# Designing an antibody against a bacterial SET protein

A tyrosine on a helix marked the site studied here: in the starting model, two antibody side chains made hydrogen bonds to it, and one also rested against it. The target was a bacterial protein annotated as Nuclear protein SET, possibly a single domain of it, and the binder was an antibody Fv. All structures and binding outcomes were computed with a model, and none was measured.

Target: MNHESIEIKASSHGLGVFAKKIFVKNEQILHYAGAVISSGSAQEVDEADHCLQIGPNIFLGPSGEADDYLNHSCEPNSAVIINGQNATLIALRKIIPDEEIVNDYSLTVDEAGWTMRCTCDSSKCRGTIKSFRELPKDWQAHYKAMGIVPKFILENTPPRSIP

Starting antibody: VH: QVQLVQSGAEVRKPGASTKVSCKASGYTFTFYSMHWVRQAPGQGLEWMGIIDPNVGFTTYAQKLQGRVTMTRDTSTSTVYMELSSLRSEDTAVYYCARQLRRRGNFFYRLGYWGQGTLVTVSS VL: QSVLTQPSSVSGTPGQRVTISCSGSSSIIGRYDVNWYQQLPGTAPKLLIYGDNKRPSGVPDRFSGSKSGTSASLAISGLQSEDEADYYCAAWGEKPNTLVFGGGTKLTVL

This is the structural model for those sequences.
């Protein structure tokens, strides 16, 4: 929960995760602690609790830890790296103390028709964010070139259908 | 099913304090933030503040800062709102309300409401 | 005086379509999604519309929401006597962080 390197505190969007130290590029920030959930349907996951998608029908549920408070940005400073059923958050660049740690939710969503309104204030803000496969092609190419697109998305698996 | 059950009506004198409880059931208590909203007789809704029951973090409406305190007891799944230095204009129905969804930067969508607690401040 | 402006009252007859407006600043309603609450007499408010135009489970599809710029609207089609209630729009505001409610609109079904 409280950690020597990160803290949960107020952001303009409720609560967020903030750095308490310098993170350098590729440094691990946290490990996602939620229980593994297998699901044949995405619809109820989006409605009930936030879950991190880690495979075609595999999710990490809520943990009650700092990973539950990570907010979205269209200009992220961190990304989720998935290995098997484990997920870790890494820094994409230098992050300084008191900077909010944010990731791009679209990088880990493979669900047709999923959308979310964004107010991240980036000059590159997409306004309405969507599943990775539904992003503009230049955004997809950019993230693929950075090597941060999860394997289960790269394997061209069809997105989960909304019933 | 989500239920929010509030403590009973109160009558207080000016200058006293009141502490209203809101007991939650039907969901994981620490996973959702709780708001407090009040409504003076014949008037509209007024937001008082929010508590995250997992970490205990609070944000209060600016006009109430210094008079309001929100707390929680995770062992009983209960949030509390205490308002001090009561005035006649604090006479209102006080509601607790839970956010609709856990995440998505939409903590301010009030999906579930308690039944309300009338607090009357009278000399 | 609310940052979100609603008419104080509207009225209609059964079967008609009525609309309730909500206007505010670009920093509030233009930036954050609008939610609508219905309050039947003597009861707690109930979430009716969220995310500008989405209905929670159990809300009939004759209730709809929309937003354009700094103006939002709640529409009720096929008006019924049980729709007689107070209706509030709400949106998040920054500086300071606060949940802003409109002043409320009393809907009368004639």
């Amino acid at each position: 929960m409280n950690h020597e390197s990160i803290e949960i505190k107020a952001s303009s969007h409720g609560l967020g995760v903030f750095a308490k130290k310098i993170f350098v590029k590729n440094e691990q920030i946290l490990h996602y602690a939620g229980a593994v959930i297998s699901s044949g349907s995405a619809q109820e996951v989006d409605e009930a609790d936030h879950c991190l998608q880690i495979g075609p029908n595999i999710f990490l549920g809520p943990s009650g830890e700092a990973d539950d408070y990570l907010n979205h940005s269209c200009e992220p400073n961190s990304a989720v790296i998935i290995n098997g059923q484990n997920a870790t958050l890494i820094a994409l660049r230098k992050i300084i103390p008191d900077e909010e740690i944010v990731n791009d939710y679209s990088l880990t969503v493979d669900e047709a028709g999923w959308t979310m309104r964004c107010t991240c204030d980036s000059s590159k803000c997409r306004g309405t964010i969507k599943s990775f496969r539904e992003l503009p092609k230049d955004w997809q190419a950019h993230y693929k070139a950075m090597g941060i697109v999860p394997k289960f998305i790269l394997e061209n698996t069809p997105p989960r259908s909304i019933p | 099913q989500v239920q929010l059950v509030q403590s009973g009506a109160e009558v207080r004198k000016p200058g006293a304090s009141t502490k209203v409880s809101c007991k939650a059931s039907g969901y994981t208590f620490t996973f959702y933030s709780m708001h407090w909203v009040r409504q003076a007789p014949g008037q509209g809704l007024e937001w008082m503040g929010i508590i995250d029951p997992n970490v205990g973090f609070t944000t209060y409406a600016q006009k109430l800062q210094g008079r309001v305190t929100m707390t929680r007891d995770t062992s009983t799944s209960t949030v509390y709102m205490e308002l001090s230095s009561l005035r006649s204009e604090d006479t209102a129905v006080y509601y607790c309300a839970r956010q609709l969804r856990r995440r998505g930067n939409f903590f301010y969508r009030l999906g579930y409401w308690g039944q309300g607690t009338l607090v009357t401040v009278s000399s | 005086q609310s940052v979100l402006t609603q008419p104080s009252s509207v009225s209609g007859t059964p079967g008609q379509r009525v609309t309730i407006s909500c206007s505010g600043s670009s920093s509030i309603i233009g930036r954050y999604d609008v939610n609508w609450y219905q309050q039947l007499p003597g009861t707690a408010p109930k979430l009716l519309i969220y995310g500008d135009n989405k209905r929670p489970s159990g809300v009939p599809d004759r209730f709809s929401g929309s937003k354009s710029g700094t103006s939002a609207s709640l529409a009720i089609s096929g008006l019924q006597s049980e729709d007689e209630a107070d209706y509030y729009c709400a949106a998040w505001g920054e500086k300071p962080n606060t949940l802003v409610f409109g002043g409320g609109t009393k809907l009368t079904v004639l």

The prefixes H: and L: mark the antibody's heavy and light chains, and unprefixed residues belong to the target. Numbering is sequential along each chain.

The tyrosine, Y69, met H:D52 and H:N54 of CDR-H2. Elsewhere, H:F31 lay against P62 and G64, CDR-H3 reached from H13 to D68 and M116, and L:R31 formed a salt bridge with D121. This design was the first lead.

Candidate 1 swapped V to L at position H:55 in CDR-H2 and R to T at position H:101 in CDR-H3. The valine had grazed I8, L15 and Y69, and the arginine D46 and E47. Predicted engagement of the target waned. Leucine settled against I8 and Y69, while threonine only brushed D49. Losing a positive charge near acidic residues may have mattered, but the contacts gave no clear explanation.

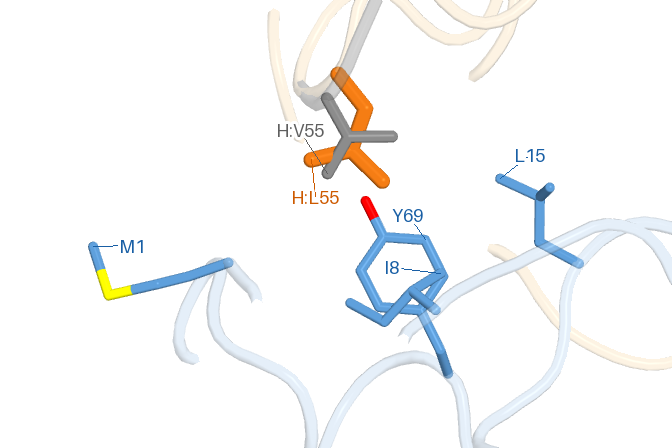
V to L at position H:55, with the old side chain gray, the new one orange, and target residues including I8, L15 and Y69 blue. Each close-up shows one of several predicted models, with close polar atoms joined by dashes; the description keeps to bonds found in a majority of the models.

Candidate 2 swapped N to T at position H:54 and N to S at position H:105 in CDR-H3. H:N54 had hydrogen-bonded to Y69 and the G64 backbone, and H:N105 had leaned on H13. In a word, the prediction was worse, and by a wide margin. The model could not place the antibody reliably. Both replacements hold their polar groups closer to the backbone, so they may have fallen short of the asparagines' partners.

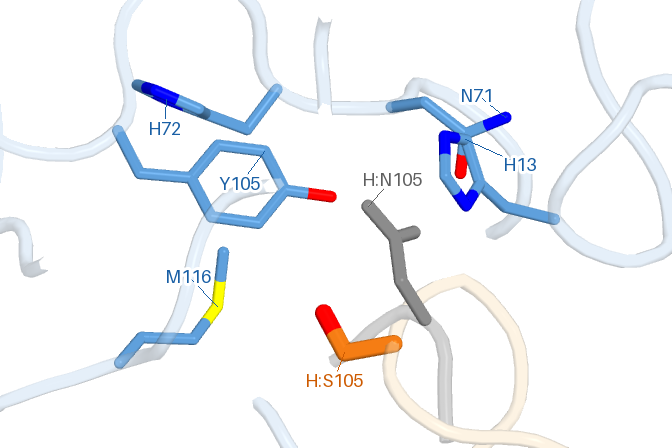
N to S at position H:105, shown with the target's H13, N71 and H72.

Candidate 3 swapped D to A at position H:52 and G to L at position H:104 in CDR-H3. The aspartate had pressed against L15 and Y69, hydrogen-bonding to the latter, while the glycine had skimmed M116. In simulations of the complex, this candidate was predicted to bind far less favorably than the current lead. No dependable arrangement emerged. Alanine's side chain cannot bond to Y69, a plausible cause, though the two swaps were not separated.

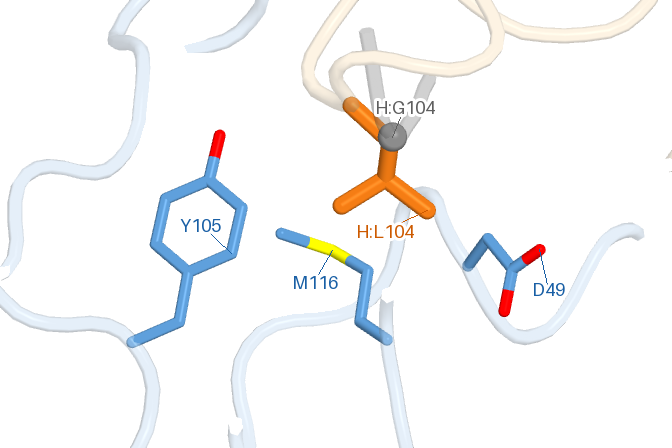
G to L at position H:104, shown with the target's D49, Y105 and M116.

Candidate 4 swapped F to V at position H:31 in CDR-H1 and E to S at position L:94 in CDR-L3. The phenylalanine had covered P62 and G64, and the glutamate had rested on S12. This candidate was expected to bind much less strongly. Its contacts could not be read with confidence. Aromatic rings stack well on proline, and valine may have been too small a substitute.

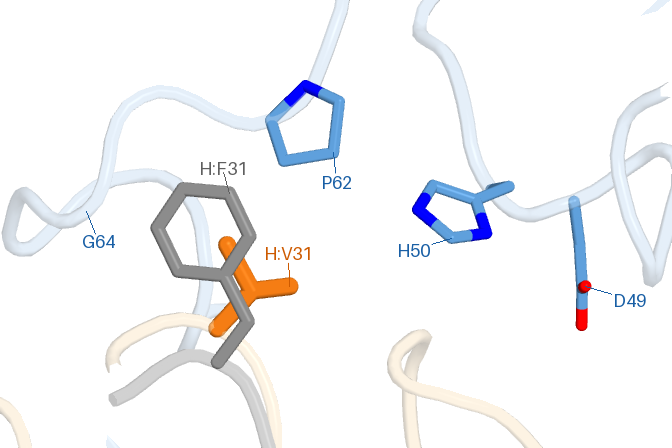
F to V at position H:31, shown with the target's H50, P62 and G64.

Candidate 5 swapped Y to D at position L:32 in CDR-L1 and E to L at position L:94. The tyrosine had lightly touched S12, H13 and T119, and the glutamate had met S12. What the pair produced was far weaker predicted binding, with no trustworthy pose. A new negative charge on the loop facing D121 could have been unfavorable, as could losing L:E94, which candidate 4 also lacked.

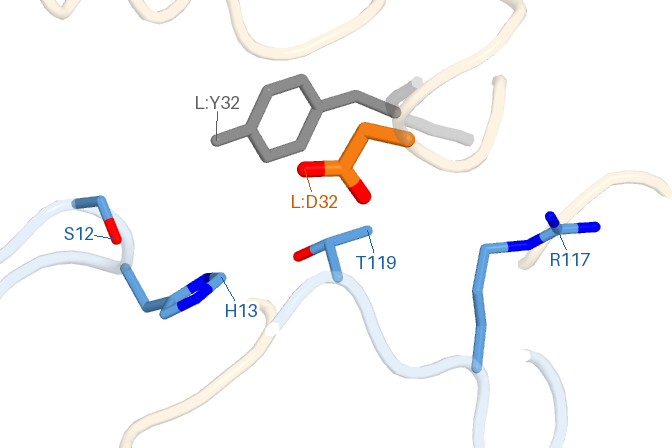
Y to D at position L:32, shown with the target's S12, H13, R117 and T119.

Candidate 6 swapped D to V at position H:52, F to N at position H:57 and R to S at position H:103. H:D52 had held L15 and Y69, H:F57 had covered A10 and L15, and H:R103 had lain against H50. Engineered into the current lead, these swaps greatly loosened modelled binding and left the placement uncertain. Removing a bond to Y69 together with the ring over L15 may have undermined CDR-H2.

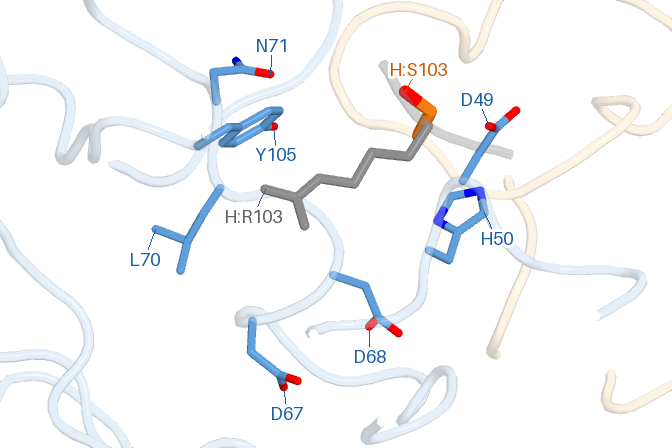
R to S at position H:103, shown with the target's H50, D67 and D68.

Candidate 7 swapped R to I at position H:102, G to M at position H:104 and Y to K at position L:32. The arginine had contacted P62 and formed a salt bridge with D68. The glycine had only grazed M116, and the tyrosine S12, H13 and T119. Predicted engagement persisted about unchanged, so the starting design remained the lead. H:I102 met H50 and P62 and bonded to H50 through its backbone, H:M104 reached D49, H50 and M116, and L:K32 bonded to T119. These gains perhaps offset the lost salt bridge and the departure of H:F107 from H13 and G14.

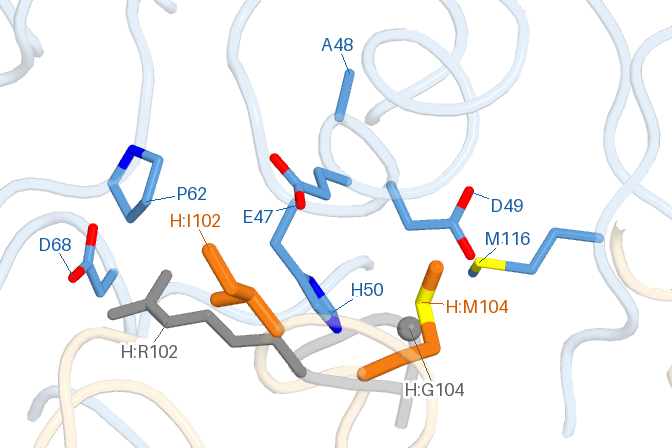
R to I at position H:102 and G to M at position H:104, with the target's D49, H50, P62, D68 and M116.

Candidate 8 swapped V to L at position H:55 and L to G at position L:99 in CDR-L3. The valine had brushed I8, L15 and Y69, while L:L99 had no lasting target contact. In a word, the prediction was better, and this became the current lead. H:L55 fitted against I8 and Y69, and L:G99 stayed clear of the target. The pose shifted, bringing L:N97 onto G14 as H:F107 left H13 and G14 and H:R103 left H50. The longer leucine seemed suited to its hydrophobic neighbors, but candidate 1 had carried it too, so the accompanying swap evidently mattered.

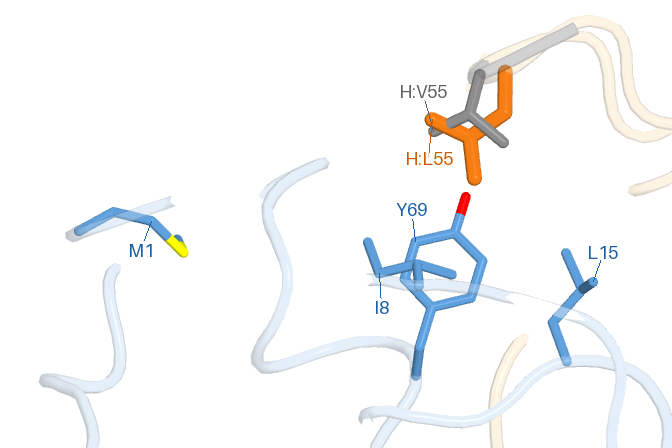
V to L at position H:55, shown with the target's M1, I8, L15 and Y69.

Candidate 9 swapped Y to Q at position L:32 and W to Y at position L:92 in CDR-L3. The tyrosine had rested on T119, and the tryptophan had skimmed G14. In simulations, this candidate was predicted to bind about as favorably as the current lead and was set aside. L:Y92 bonded to the backbone of S11, S12 and G14 and lay against S12 and H13, while L:Q32 scarcely reached R117 and T119. A gain on one loop may have cancelled a loss on the other.

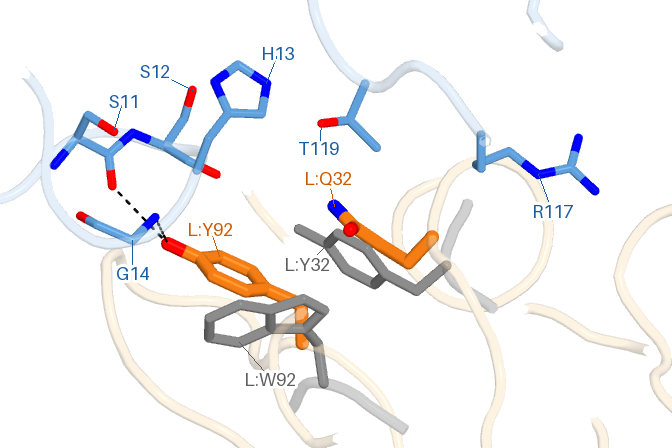
W to Y at position L:92 and Y to Q at position L:32, with the target's S11 through G14, R117 and T119.

Candidate 10 swapped D to N at position H:52 and F to W at position H:106 in CDR-H3. The aspartate had held L15 and Y69, and the phenylalanine had met H13 and M116. This candidate was expected to bind less strongly. H:N52 kept L15 and the hydrogen bond to Y69 but no longer pressed against that tyrosine. H:W106 kept M116 and traded H13 for H72 and C118. Either a looser fit at Y69 or the bulkier ring could have been responsible.

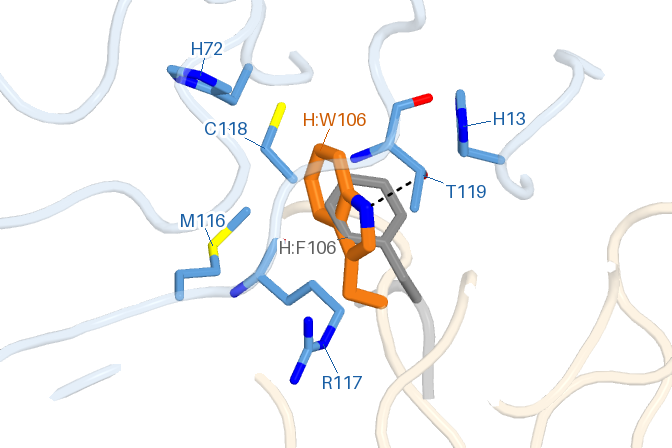
F to W at position H:106, shown with the target's H13, H72, M116 and C118.

Candidate 11 swapped T to I at position H:30 in CDR-H1 and R to G at position H:102. The threonine had no steady partner, and the arginine by then lay against H50, without its earlier salt bridge. What these swaps produced was tighter predicted binding, and both were carried forward. Neither new residue held a lasting contact, so the contacts did not explain the gain. Glycine may have let CDR-H3 settle more comfortably.

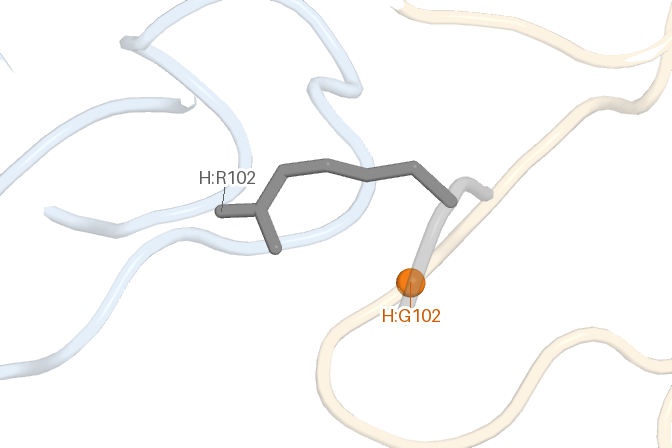
R to G at position H:102, with the old binder laid onto the new pose and no target residue near enough to draw.

Candidate 12 swapped R to H at position H:98 and R to Q at position H:103, both in CDR-H3. These arginines had lightly touched E47 and M116, respectively. Engineered into the current lead, the swaps roughly preserved modelled binding and were not kept. H:H98 lost touch with the target, while H:Q103 sat against D49 and Y105 and made a backbone-to-backbone bond with D49. Such a bond needs no particular side chain, which may help explain the tolerance.

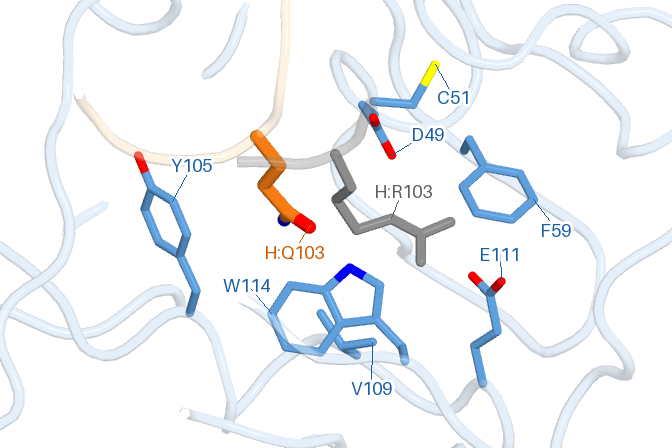
R to Q at position H:103, shown with the target's D49, C51 and Y105.

Candidate 13 swapped Y to F at position H:32 in CDR-H1, R to Y at position H:101 and G to Y at position H:104. H:Y32 had bonded to the D46 backbone, H:R101 had grazed D49 and H50, and H:G104 had brushed Y105 and M116. Computed engagement stayed about level, and the lead stood. H:F32 met E47 and H50, H:Y101 met D49, and H:Y104 covered Y105 and M116. The added packing may only have repaid the hydrogen bond lost with the H:Y32 hydroxyl.

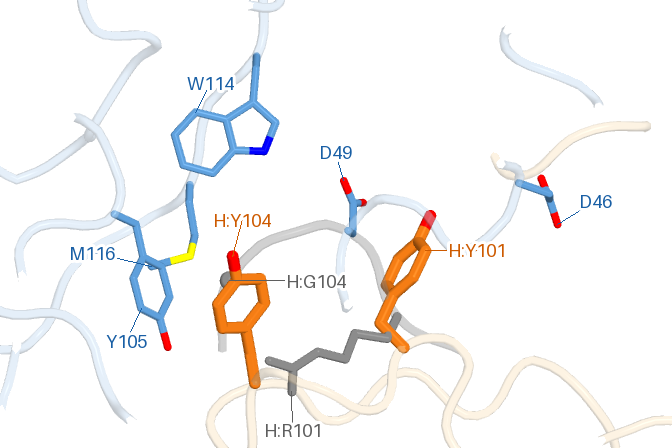
G to Y at position H:104 and R to Y at position H:101, with the old binder laid onto the new pose beside the target's D49, Y105 and M116.

Candidate 14 swapped R to G at position H:101, F to P at position H:107 and K to I at position L:95 in CDR-L3. The arginine had skimmed D49 and H50, the phenylalanine had skimmed M116, and the lysine had no regular contact. In a word, the prediction was better, and all three entered the current lead. The H:G101 backbone bonded to D46, while H:P107 and L:I95 stayed off the target. H:N105 gained bonds to N71 and the H72 backbone. Flexible glycine and rigid proline may together have reshaped CDR-H3, though no swap could be credited alone.

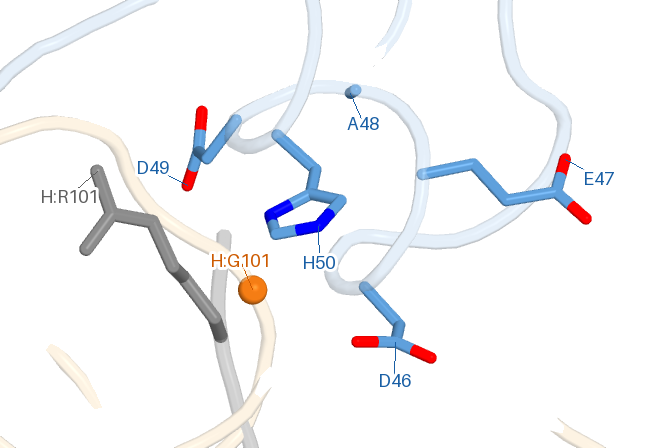
R to G at position H:101, shown with the target's D46 through H50.

Candidate 15 swapped L to N at position H:55, G to R at position H:101 and F to W at position H:106. The leucine had nestled against I8 and Y69, the glycine had bonded to D46, and the phenylalanine had contacted D49, W114 and M116. In simulations, this candidate was predicted to bind less favorably than the current lead. H:N55 bonded to Y69 but gave up I8, H:R101 moved to P62, and H:W106 moved to G14 and L15. Backbone bonds to D46 and D49 disappeared, suggesting that a displaced CDR-H3 compounded the lost hydrophobic packing.

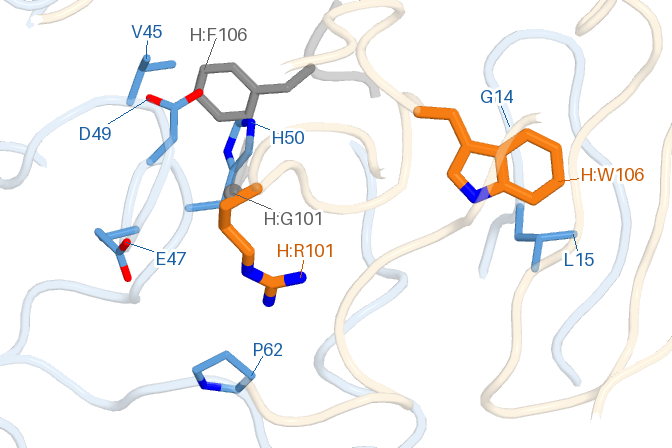
G to R at position H:101 and F to W at position H:106, with the target's G14, L15, D49 and P62.

The best design was candidate 14, predicted to bind far better than the start, with a confidently modelled interface. It combined the swaps of candidates 8, 11 and 14, giving H:I30, H:L55, H:G101, H:G102, H:P107, L:I95 and L:G99.

Final antibody: VH: QVQLVQSGAEVRKPGASTKVSCKASGYTFIFYSMHWVRQAPGQGLEWMGIIDPNLGFTTYAQKLQGRVTMTRDTSTSTVYMELSSLRSEDTAVYYCARQLGGRGNFPYRLGYWGQGTLVTVSS VL: QSVLTQPSSVSGTPGQRVTISCSGSSSIIGRYDVNWYQQLPGTAPKLLIYGDNKRPSGVPDRFSGSKSGTSASLAISGLQSEDEADYYCAAWGEIPNTGVFGGGTKLTVL

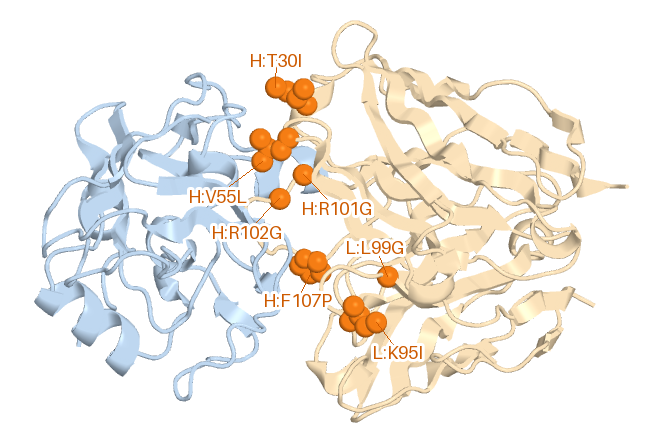
The final complex, with the target pale blue, the binder pale orange and the side chains that differ from the start as orange spheres.

The predictions favored an intact grip around Y69: aspartate at H:52 and asparagine at H:54 for hydrogen bonds, leucine at H:55 against I8, and aromatic rings at H:57 on L15 and at H:31 on P62. On the light chain, the best model kept a positive L:R31 beside D121 and CDR-L1 backbone bonds to R117.

In CDR-H3, the predictions favored glycines at H:101 and H:102, whose backbones finally bonded to D46 and H50, alongside asparagine at H:105, phenylalanine at H:106 and proline at H:107. Arginines met the target's acids, H:R98 pairing with D46, H:R109 with D49, and H:R103 with D67 and D68, although H:98 and H:103 had tolerated replacement in an earlier lead.

The predictions argued against replacing H:F31, H:D52, H:N54, H:F57, H:N105 or L:E94, and against aspartate at L:32 or tryptophan at H:106, though each was tested only alongside other swaps. Extra contacts from larger side chains at H:104 brought no net predicted gain, whereas every improving candidate included a new glycine in CDR-H3 or CDR-L3, suggesting that the predictions favored loops able to adapt to this target's surface.